# Designing a minibinder for a putative nickel-responsive regulator

The target is a putative nickel-responsive regulator from unclassified Limnohabitans.

Target sequence: MERITISIEPELATILDELTQRHGYASRSEAMRDLIRGWHSQDAVQKNETLHCVAYMGYVYNHHDRTVAERLSHIQHDQHDLSISSMHMHLDHDHCLEVAFLKGRTQEVRQFAHKVIAQTGVRHGQVQILPMHRSETDAGHDHGDGVHHAHLQPTS

Starting binder sequence: SNYRIYIFLWKIKFYDKKKKKKKTAIVIIIIIIDEDDDTVKAIVTVTITDDDGNSTTQTMVFKFKLNN

Folding the sequences together gives this model.
Amino acid sequence: MERITISIEPELATILDELTQRHGYASRSEAMRDLIRGWHSQDAVQKNETLHCVAYMGYVYNHHDRTVAERLSHIQHDQHDLSISSMHMHLDHDHCLEVAFLKGRTQEVRQFAHKVIAQTGVRHGQVQILPMHRSETDAGHDHGDGVHHAHLQPTS
Amino acid sequence: SNYRIYIFLWKIKFYDKKKKKKKTAIVIIIIIIDEDDDTVKAIVTVTITDDDGNSTTQTMVFKFKLNN
């Protein structure tokens, strides 16, 4: 472990202490390490669009709208190498939330996510991308081919 | 108020071939539905851990109404 001493303005030290407390870090050093890792992750994503990433996305659609359901199924089938696991949740009789864990080339993952989110009938789509080196996403991962269905819907 | 609450957890294992490390993503989904106005808050938290115990956590929050 490297020891680093820095001089910062009192106002910045106060901000660092607030961050450390708010996020429950054990020390300033732990907070600083996490800040540096967070910046590095964002910088890597911006510089290296062709790198592999892991991402997760969520979206809502009406399960009984057969046209949107079939379009989503075809998109997922055409890009099945990108989705490594997903969970399909019934929010009520009509609405489903799907959360999918994606892995692949960053550009392809972004294009897939945007294509899904742009479908007519898909609501509240969001995607979050983690920067990863290509080798971090290759080979030997444990998942089903499938969507996990939570068919047990609560009743009030 | 009347709330429906769901909690889902699933684990995803994957391998970093270049670093020769196994990584695990733990996904926790908390869904809170307000039965009075159909407001949904879904909190999706992903924690990725490697073989050395290093981890990172990210959270995605959905807020919407079912009938809009």

All structures and binding outcomes here are computational predictions, not experimental measurements.

## Trial 1: p.Asp16Glu + p.Met60Ile

Q: The starting design is the reference, meaning the best so far. Its Asp16 grazes target Ser135 and Glu136, and its Met60 rests against target Tyr56 and Gln126. What does p.Asp16Glu + p.Met60Ile do?

A: It gives a large predicted loss. The binder shifts, its Glu16 has no stable partner, and its Ile60 meets target Tyr56 and Gln128. Branched isoleucine may fit less well than flexible methionine, though either change could be responsible.

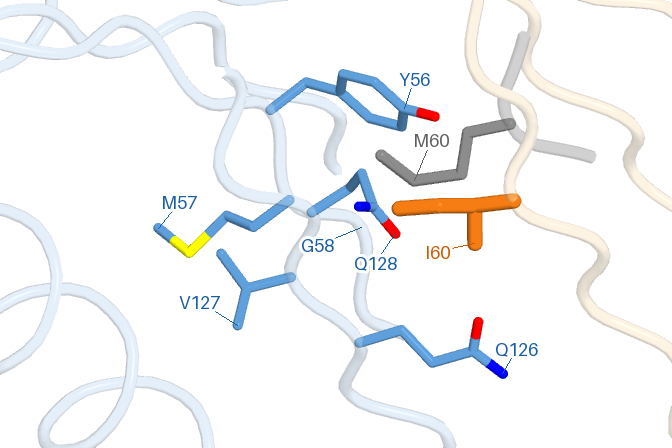
Binder p.Met60Ile (old side chain gray, new orange), with target residues including Tyr56, Gln126 and Gln128 in blue. Each close-up shows one of several predicted models, with close polar atoms joined by dashes; some don't hold up in repeat predictions, and the text doesn't count them.

## Trial 2: p.Lys19Arg + p.Ile29Arg

Q: Binder Lys19, in a loop, brushes target His133, while binder Ile29 on strand 2 covers target Met89 and Val99. How does p.Lys19Arg + p.Ile29Arg fare?

A: Predicted affinity is lower. The binder shifts and gains contacts elsewhere, but neither new arginine engages steadily. A charge probably suits the nonpolar patch opposite binder position 29 poorly.

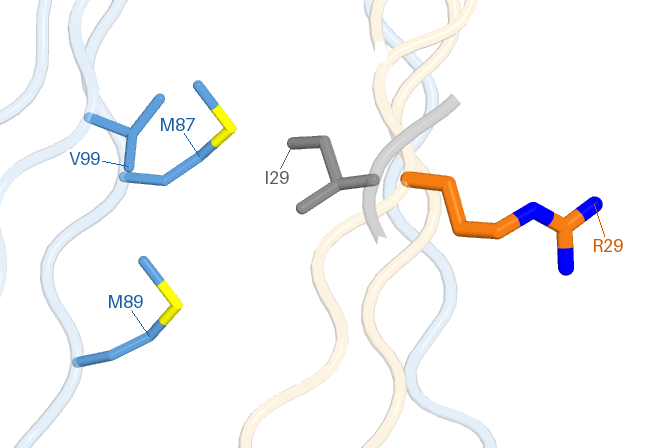
Binder p.Ile29Arg with target Met87, Met89 and Val99.

## Trial 3: p.Phe14Asp + p.Ile29Val

Q: Binder Phe14 on strand 1 lies against target Val54 and Met132, and binder Ile29 against target Met89 and Val99. What follows from p.Phe14Asp + p.Ile29Val?

A: This is a much poorer predicted binder, with no reliable placement on the target. Putting a carboxylate beside hydrophobic residues is a plausible cause, although the smaller valine may contribute.

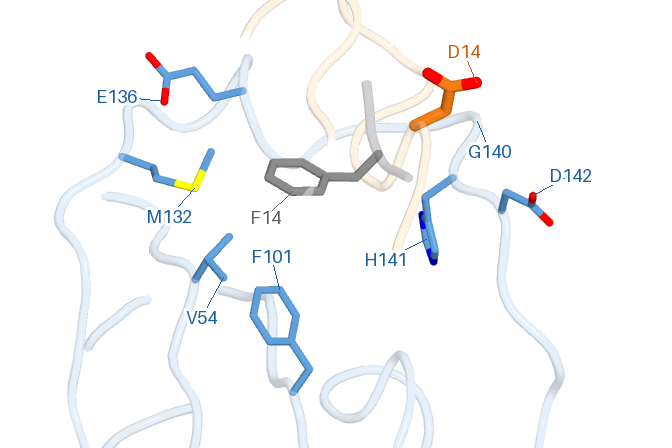
Binder p.Phe14Asp, overlaid on the earlier pose, with target Val54, Phe101 and Met132.

## Trial 4: p.Phe14Met + p.Lys17Met

Q: Binder Phe14 contacts target Val54 and Met132, and binder loop residue Lys17 contacts target Asp138. What happens with p.Phe14Met + p.Lys17Met?

A: A large predicted loss results. In a shifted pose, binder Met14 meets target Leu91 and His95, and binder Met17 skims target Asp94. Losing the ring, a favorable charge pairing or both may unsettle the original placement.

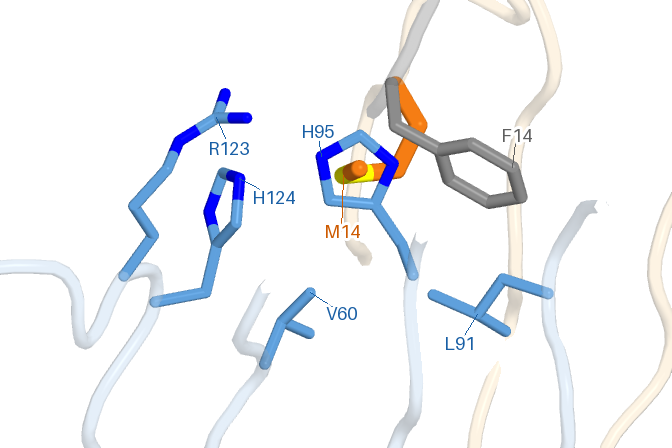
Binder p.Phe14Met, overlaid in the new pose, with target Leu91 and His95.

## Trial 5: p.Trp10Arg + p.Val46Ile

Q: Binder Trp10 hydrogen-bonds to target Ser85 and covers target Ser86, Met87 and Val99. Binder Val46 on strand 3 touches target Tyr56. How does p.Trp10Arg + p.Val46Ile compare?

A: The pair is predicted to be strongly deleterious, and no dependable pose emerges. Arginine can donate hydrogen bonds but probably cannot replace tryptophan's broad nonpolar face. The isoleucine's own effect is unknown.

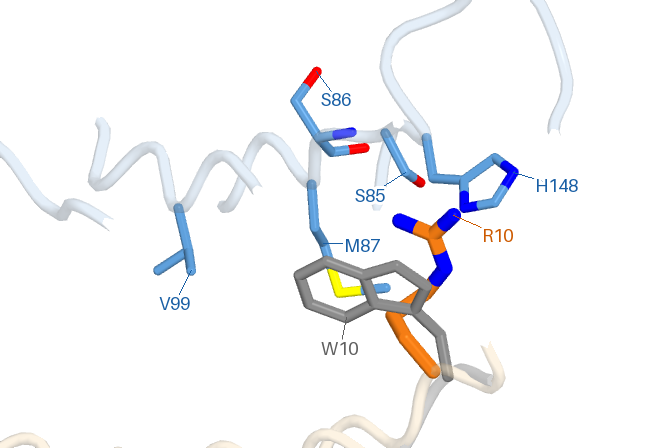
Binder p.Trp10Arg, overlaid on the earlier pose, with target Ser85, Ser86, Met87 and Val99.

## Trial 6: p.Phe8Tyr + p.Lys18Arg

Q: Binder Phe8 on strand 1 touches target Met89 and Ala150, while binder Lys18, in a loop, has no regular partner. What does p.Phe8Tyr + p.Lys18Arg bring?

A: It brings a predicted gain and becomes the reference. The pose shifts: binder Tyr8 lies on target Met87 and Met89, binder Ile31 also reaches that Met89, and binder Arg18 grazes target Arg134. Fuller coverage of the methionines may help, but neither change can be credited alone.

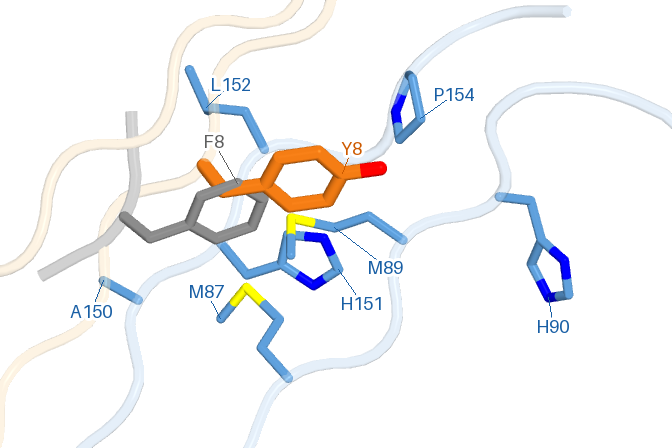
Binder p.Phe8Tyr with target Met87, Met89 and Ala150.

## Trial 7: p.Tyr8Phe + p.Gln58Ser

Q: Binder Tyr8 covers target Met87 and Met89, and binder Gln58 on strand 4 leans on target Leu130. Where does p.Tyr8Phe + p.Gln58Ser lead?

A: Predicted affinity is higher, and this design, which keeps Arg18, becomes the reference. The restored binder Phe8 holds both methionines. Binder Ser58 nestles against target Tyr56, hydrogen-bonding through both backbone and side chain. Its small size may let strand 4 sit closer, although this trial does not isolate it.

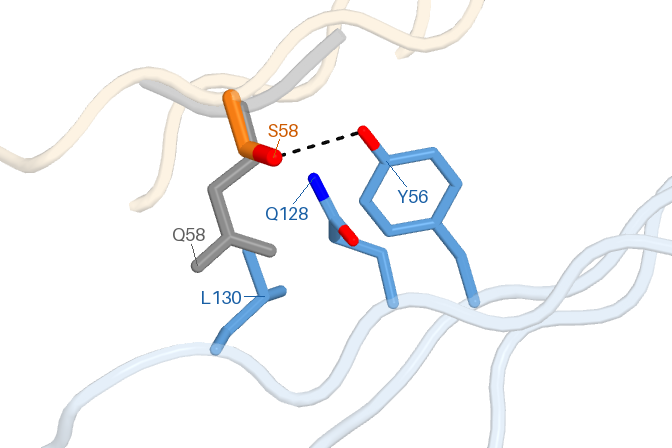
Binder p.Gln58Ser, overlaid in the new pose, with target Tyr56, Gln128 and Leu130.

## Trial 8: p.Lys22Asn + p.Met60Phe

Q: Binder Lys22 has no lasting target contact. Binder Met60 makes a backbone hydrogen bond to target Tyr56 and lies against it and target Gln126, Val127 and Gln128. What is the effect of p.Lys22Asn + p.Met60Phe?

A: It is predicted to be neutral, so the reference stays. Binder Asn22 remains unengaged, while binder Phe60 meets target Met87 and Met89 in a different pose. The tie therefore does not show that a ring fits the original site.

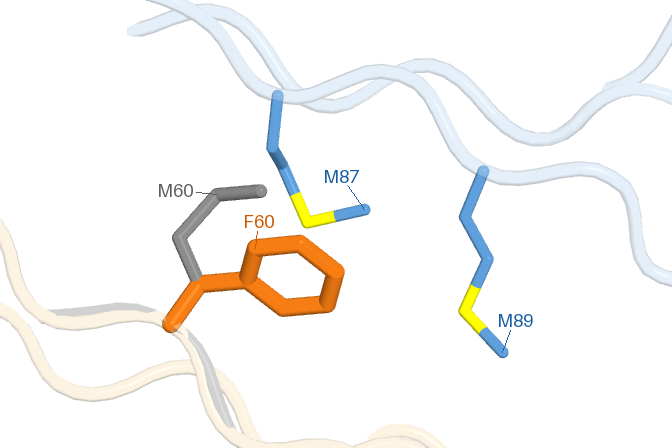
Binder p.Met60Phe, overlaid in the new pose, with target Met87 and Met89.

## Trial 9: p.Lys11Val + p.Ile33Lys

Q: Binder Lys11 lacks a stable target partner, and binder Ile33 on strand 2 just reaches target Leu91. How does p.Lys11Val + p.Ile33Lys fare?

A: Predicted affinity is about the same, and neither change is kept. Binder Val11 stays unengaged, and binder Lys33 hydrogen-bonds to the backbone of target Leu91. Such a peripheral bond may do little more than replace one to water.

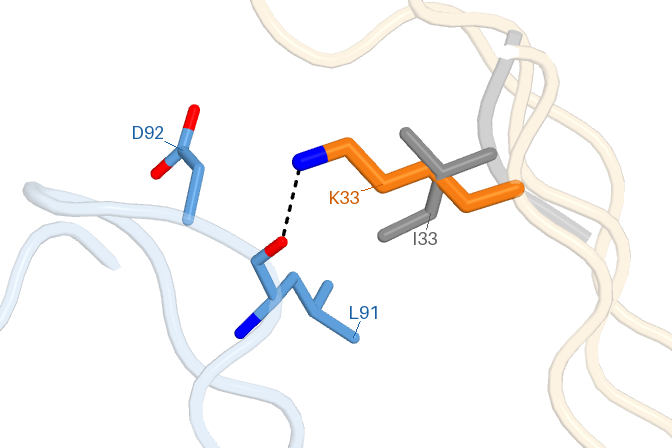
Binder p.Ile33Lys with target Leu91 and Asp92.

## Trial 10: p.Ile7Pro + p.Ile30Thr

Q: Binder Ile7 and Ile30, on strands 1 and 2, make no consistent target contact. What does p.Ile7Pro + p.Ile30Thr do?

A: The predicted loss is large. The binder docks differently, with its Pro7 touching target His23 and its Thr30 hydrogen-bonding to that histidine. Proline lacks the backbone hydrogen used in strand pairing, so damage to the binder's own sheet is a plausible explanation.

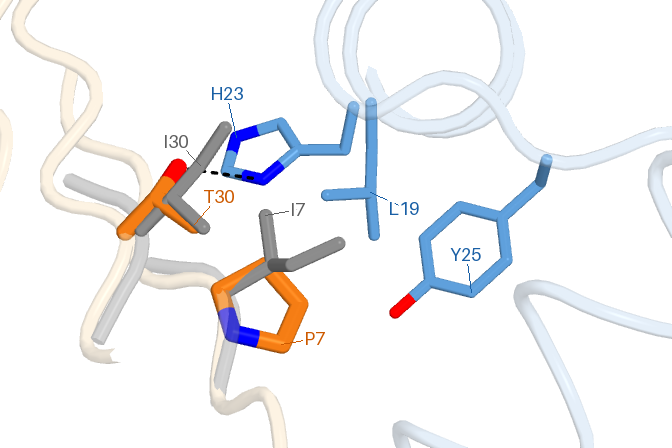
Binder p.Ile7Pro + p.Ile30Thr, overlaid in the new pose, with target Leu19, His23 and Tyr25.

## Trial 11: p.Ile12Met + p.Ala42Glu

Q: Binder Ile12 on strand 1 sits against target Ser85 and Phe101, and binder Ala42 on strand 3 brushes target Leu97. What comes of p.Ile12Met + p.Ala42Glu?

A: Predicted affinity is far lower. Binder Met12 moves to target Val60 and His124, and binder Glu42 to target Met87 and Phe101. Binder Trp10 loses target Ser85, Ser86 and Val99. The cost of burying glutamate near a leucine may drive the shift.

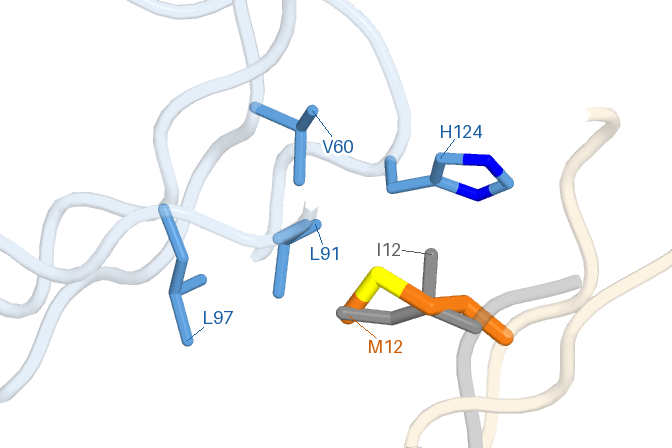
Binder p.Ile12Met, overlaid in the new pose, with target Val60, Leu91, Leu97 and His124.

## Trial 12: p.Ile26Tyr + p.Thr45Asp

Q: Binder Ile26 and Thr45, on strands 2 and 3, have no regular target partners. How does p.Ile26Tyr + p.Thr45Asp compare?

A: It is a comparable predicted binder, and the reference stands. Neither new residue engages the target, probably because both point away, and the contacts gained and lost elsewhere may cancel.

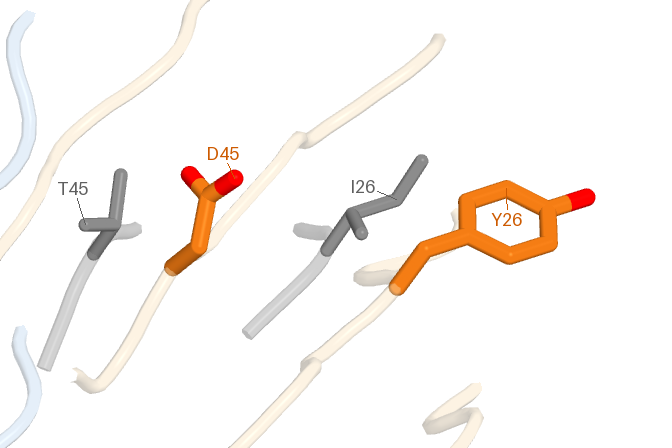
Binder p.Ile26Tyr + p.Thr45Asp, with no target residue near enough to draw.

## Trial 13: p.Arg18Gln + p.Lys23Tyr

Q: In the reference, binder Arg18 hydrogen-bonds to target Asn48 and rests on target His52, while binder Lys23 skims target Met132. What happens with p.Arg18Gln + p.Lys23Tyr?

A: The pair is predicted to be neutral and is not kept. Binder Gln18 retains the histidine contact without the hydrogen bond, and binder Tyr23 settles against target Met132. Added packing here and elsewhere may offset the missing bond.

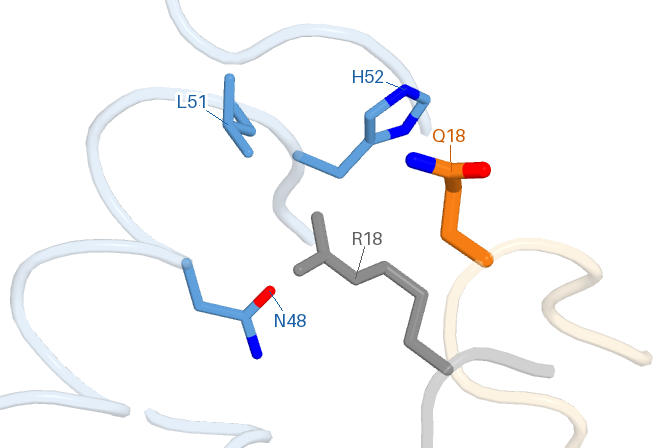
Binder p.Arg18Gln with target Asn48, Leu51 and His52.

## Trial 14: p.Lys13Arg + p.Lys65Leu

Q: Binder Lys13 on strand 1 has no persistent target contact, and binder Lys65 on strand 4 forms a backbone hydrogen bond with target Arg123. What follows from p.Lys13Arg + p.Lys65Leu?

A: The result is a far poorer predicted binder. In a different pose, binder Arg13 makes a backbone hydrogen bond to target His124, and binder Leu65 disengages. The contacts do not explain why, since leucine could form the same backbone bond as lysine.

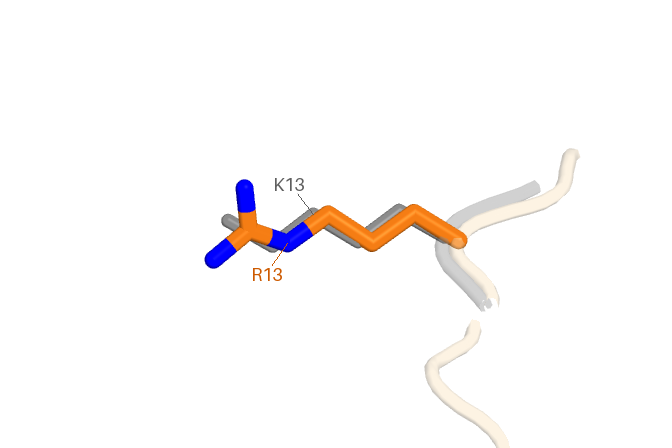
Binder p.Lys13Arg, overlaid in the new pose, with no target residue near enough to draw.

## Trial 15: p.Phe8Lys + p.Leu66Tyr

Q: Binder Phe8 covers target Met87 and Met89. Binder loop residue Leu66 tucks against target Leu91, Asp92 and His95, with a backbone hydrogen bond to the histidine. How does p.Phe8Lys + p.Leu66Tyr fare?

A: Predicted affinity falls sharply. The binder shifts, its Lys8 only grazes target Met89, and its Tyr66 keeps just target Asp92. Charge at one site and bulk at the other may both spoil nonpolar packing.

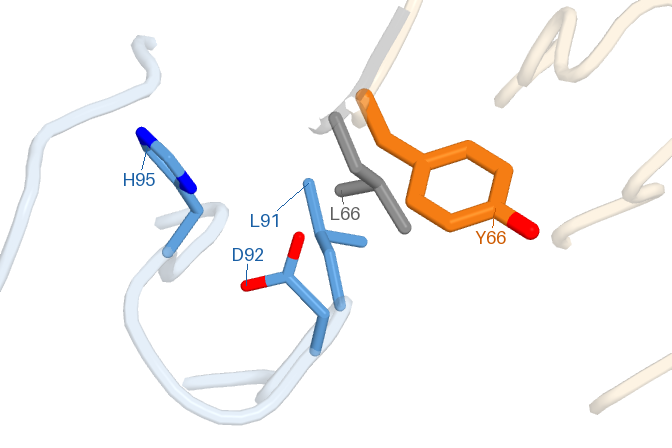
Binder p.Leu66Tyr with target Leu91, Asp92 and His95.

## Trial 16: p.Phe8Tyr + p.Phe14Val

Q: Binder Phe8 touches target Met87 and Met89, and binder Phe14 now contacts target Val54, Phe101 and Lys103. What does p.Phe8Tyr + p.Phe14Val do?

A: Predicted affinity is essentially unchanged, and the reference stays. Binder Tyr8 keeps both methionines, while binder Val14 retains only target Lys103. A shift brings binder Trp10 and Val27 onto target Phe101, perhaps compensating for the lost ring.

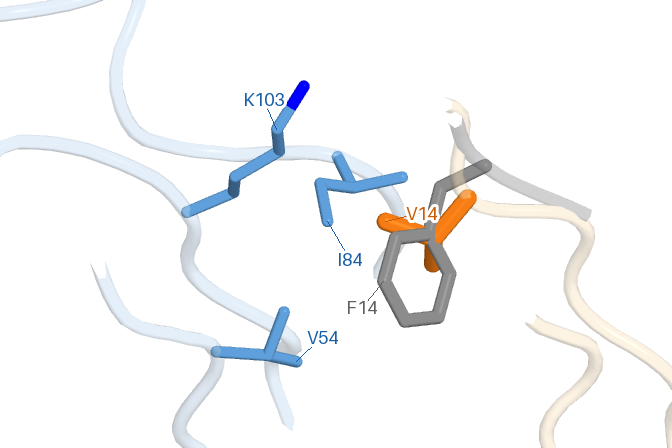
Binder p.Phe14Val, overlaid in the new pose, with target Val54, Ile84 and Lys103.

## Trial 17: p.Phe8Met + p.Met60Gln

Q: Binder Phe8 rests on target Met87 and Met89, and binder Met60 spans target Tyr56 and Gln126 through Gln128. Where does p.Phe8Met + p.Met60Gln lead?

A: It leads to a large predicted loss. The binder docks differently, with its Met8 on target Tyr56 and its Gln60 on target Met87. Removing a flat ring and making a packed position polar could each disfavor the reference pose.

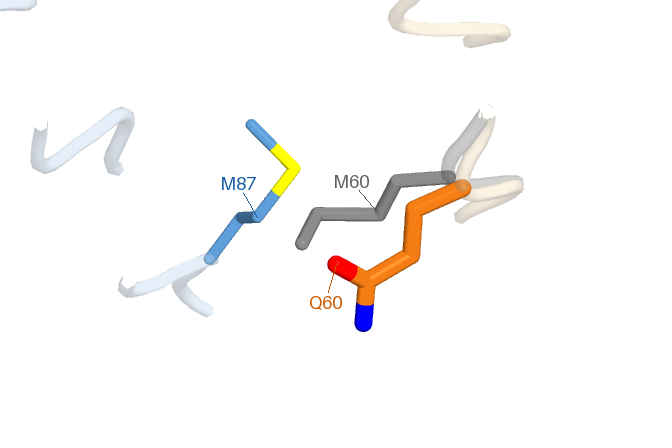
Binder p.Met60Gln, overlaid in the new pose, with target Met87.

## Trial 18: p.Ser58Asn + p.Phe64Gln

Q: On strand 4, binder Ser58 hydrogen-bonds to target Tyr56, and binder Phe64 sits among target Val60, Leu91 and His124. What is the effect of p.Ser58Asn + p.Phe64Gln?

A: The pair is predicted to be deleterious. In another pose, binder Asn58 touches target Met89 and binder Gln64 touches target Ile84. The strand probably loses a close polar fit, a hydrophobic anchor or both.

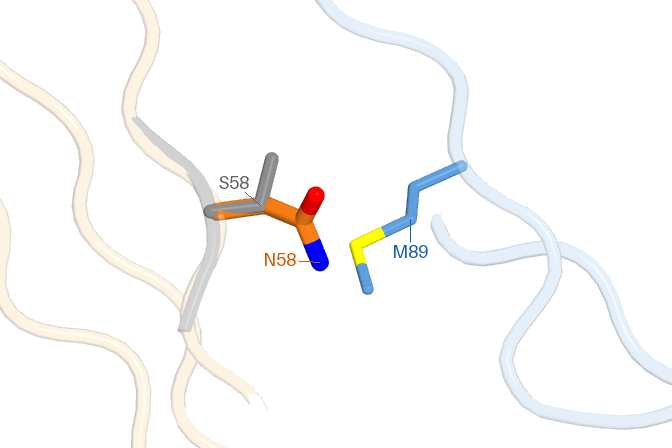
Binder p.Ser58Asn, overlaid in the new pose, with target Met89.

## The final design: p.Lys18Arg + p.Gln58Ser

The design from trial 7 is the best overall. It is a far better predicted binder than the start, with a confidently modelled interface.

Final sequence: SNYRIYIFLWKIKFYDKRKKKKKTAIVIIIIIIDEDDDTVKAIVTVTITDDDGNSTTSTMVFKFKLNN

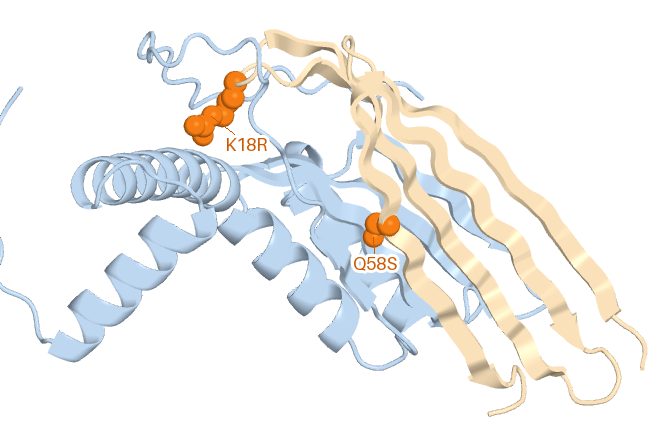
The whole final complex, with the target pale blue, the binder pale orange and the side chains of p.Lys18Arg + p.Gln58Ser as orange spheres.

## What this target wants from a binder

The predictions favor a hydrophobic sheet face over target Met87, Met89, Val99 and Phe101. On the binder, that means phenylalanine or tyrosine at position 8, tryptophan at 10, and aliphatic side chains at 12, 29, 31, 44, 46 and 48. Binder position 14 accepts phenylalanine or, alongside Tyr8, valine, whereas aspartate and methionine there accompany large predicted losses.

They also favor backbone hydrogen bonds from binder strand 4 to target Tyr56, Gln126 and Arg123, supported by small, polar Ser58 and nonpolar Met60, Phe62, Phe64 and Leu66 on the binder. Binder Arg18 and Ser58 together give the overall predicted gain, although Gln18 is tolerated alongside Tyr23.

Because the changes come in pairs, individual blame is uncertain. Still, the predictions argue against charges at binder positions 8, 10, 14, 29 and 42, glutamine at 60 or 64, isoleucine at 60, tyrosine at 66, and proline within a strand.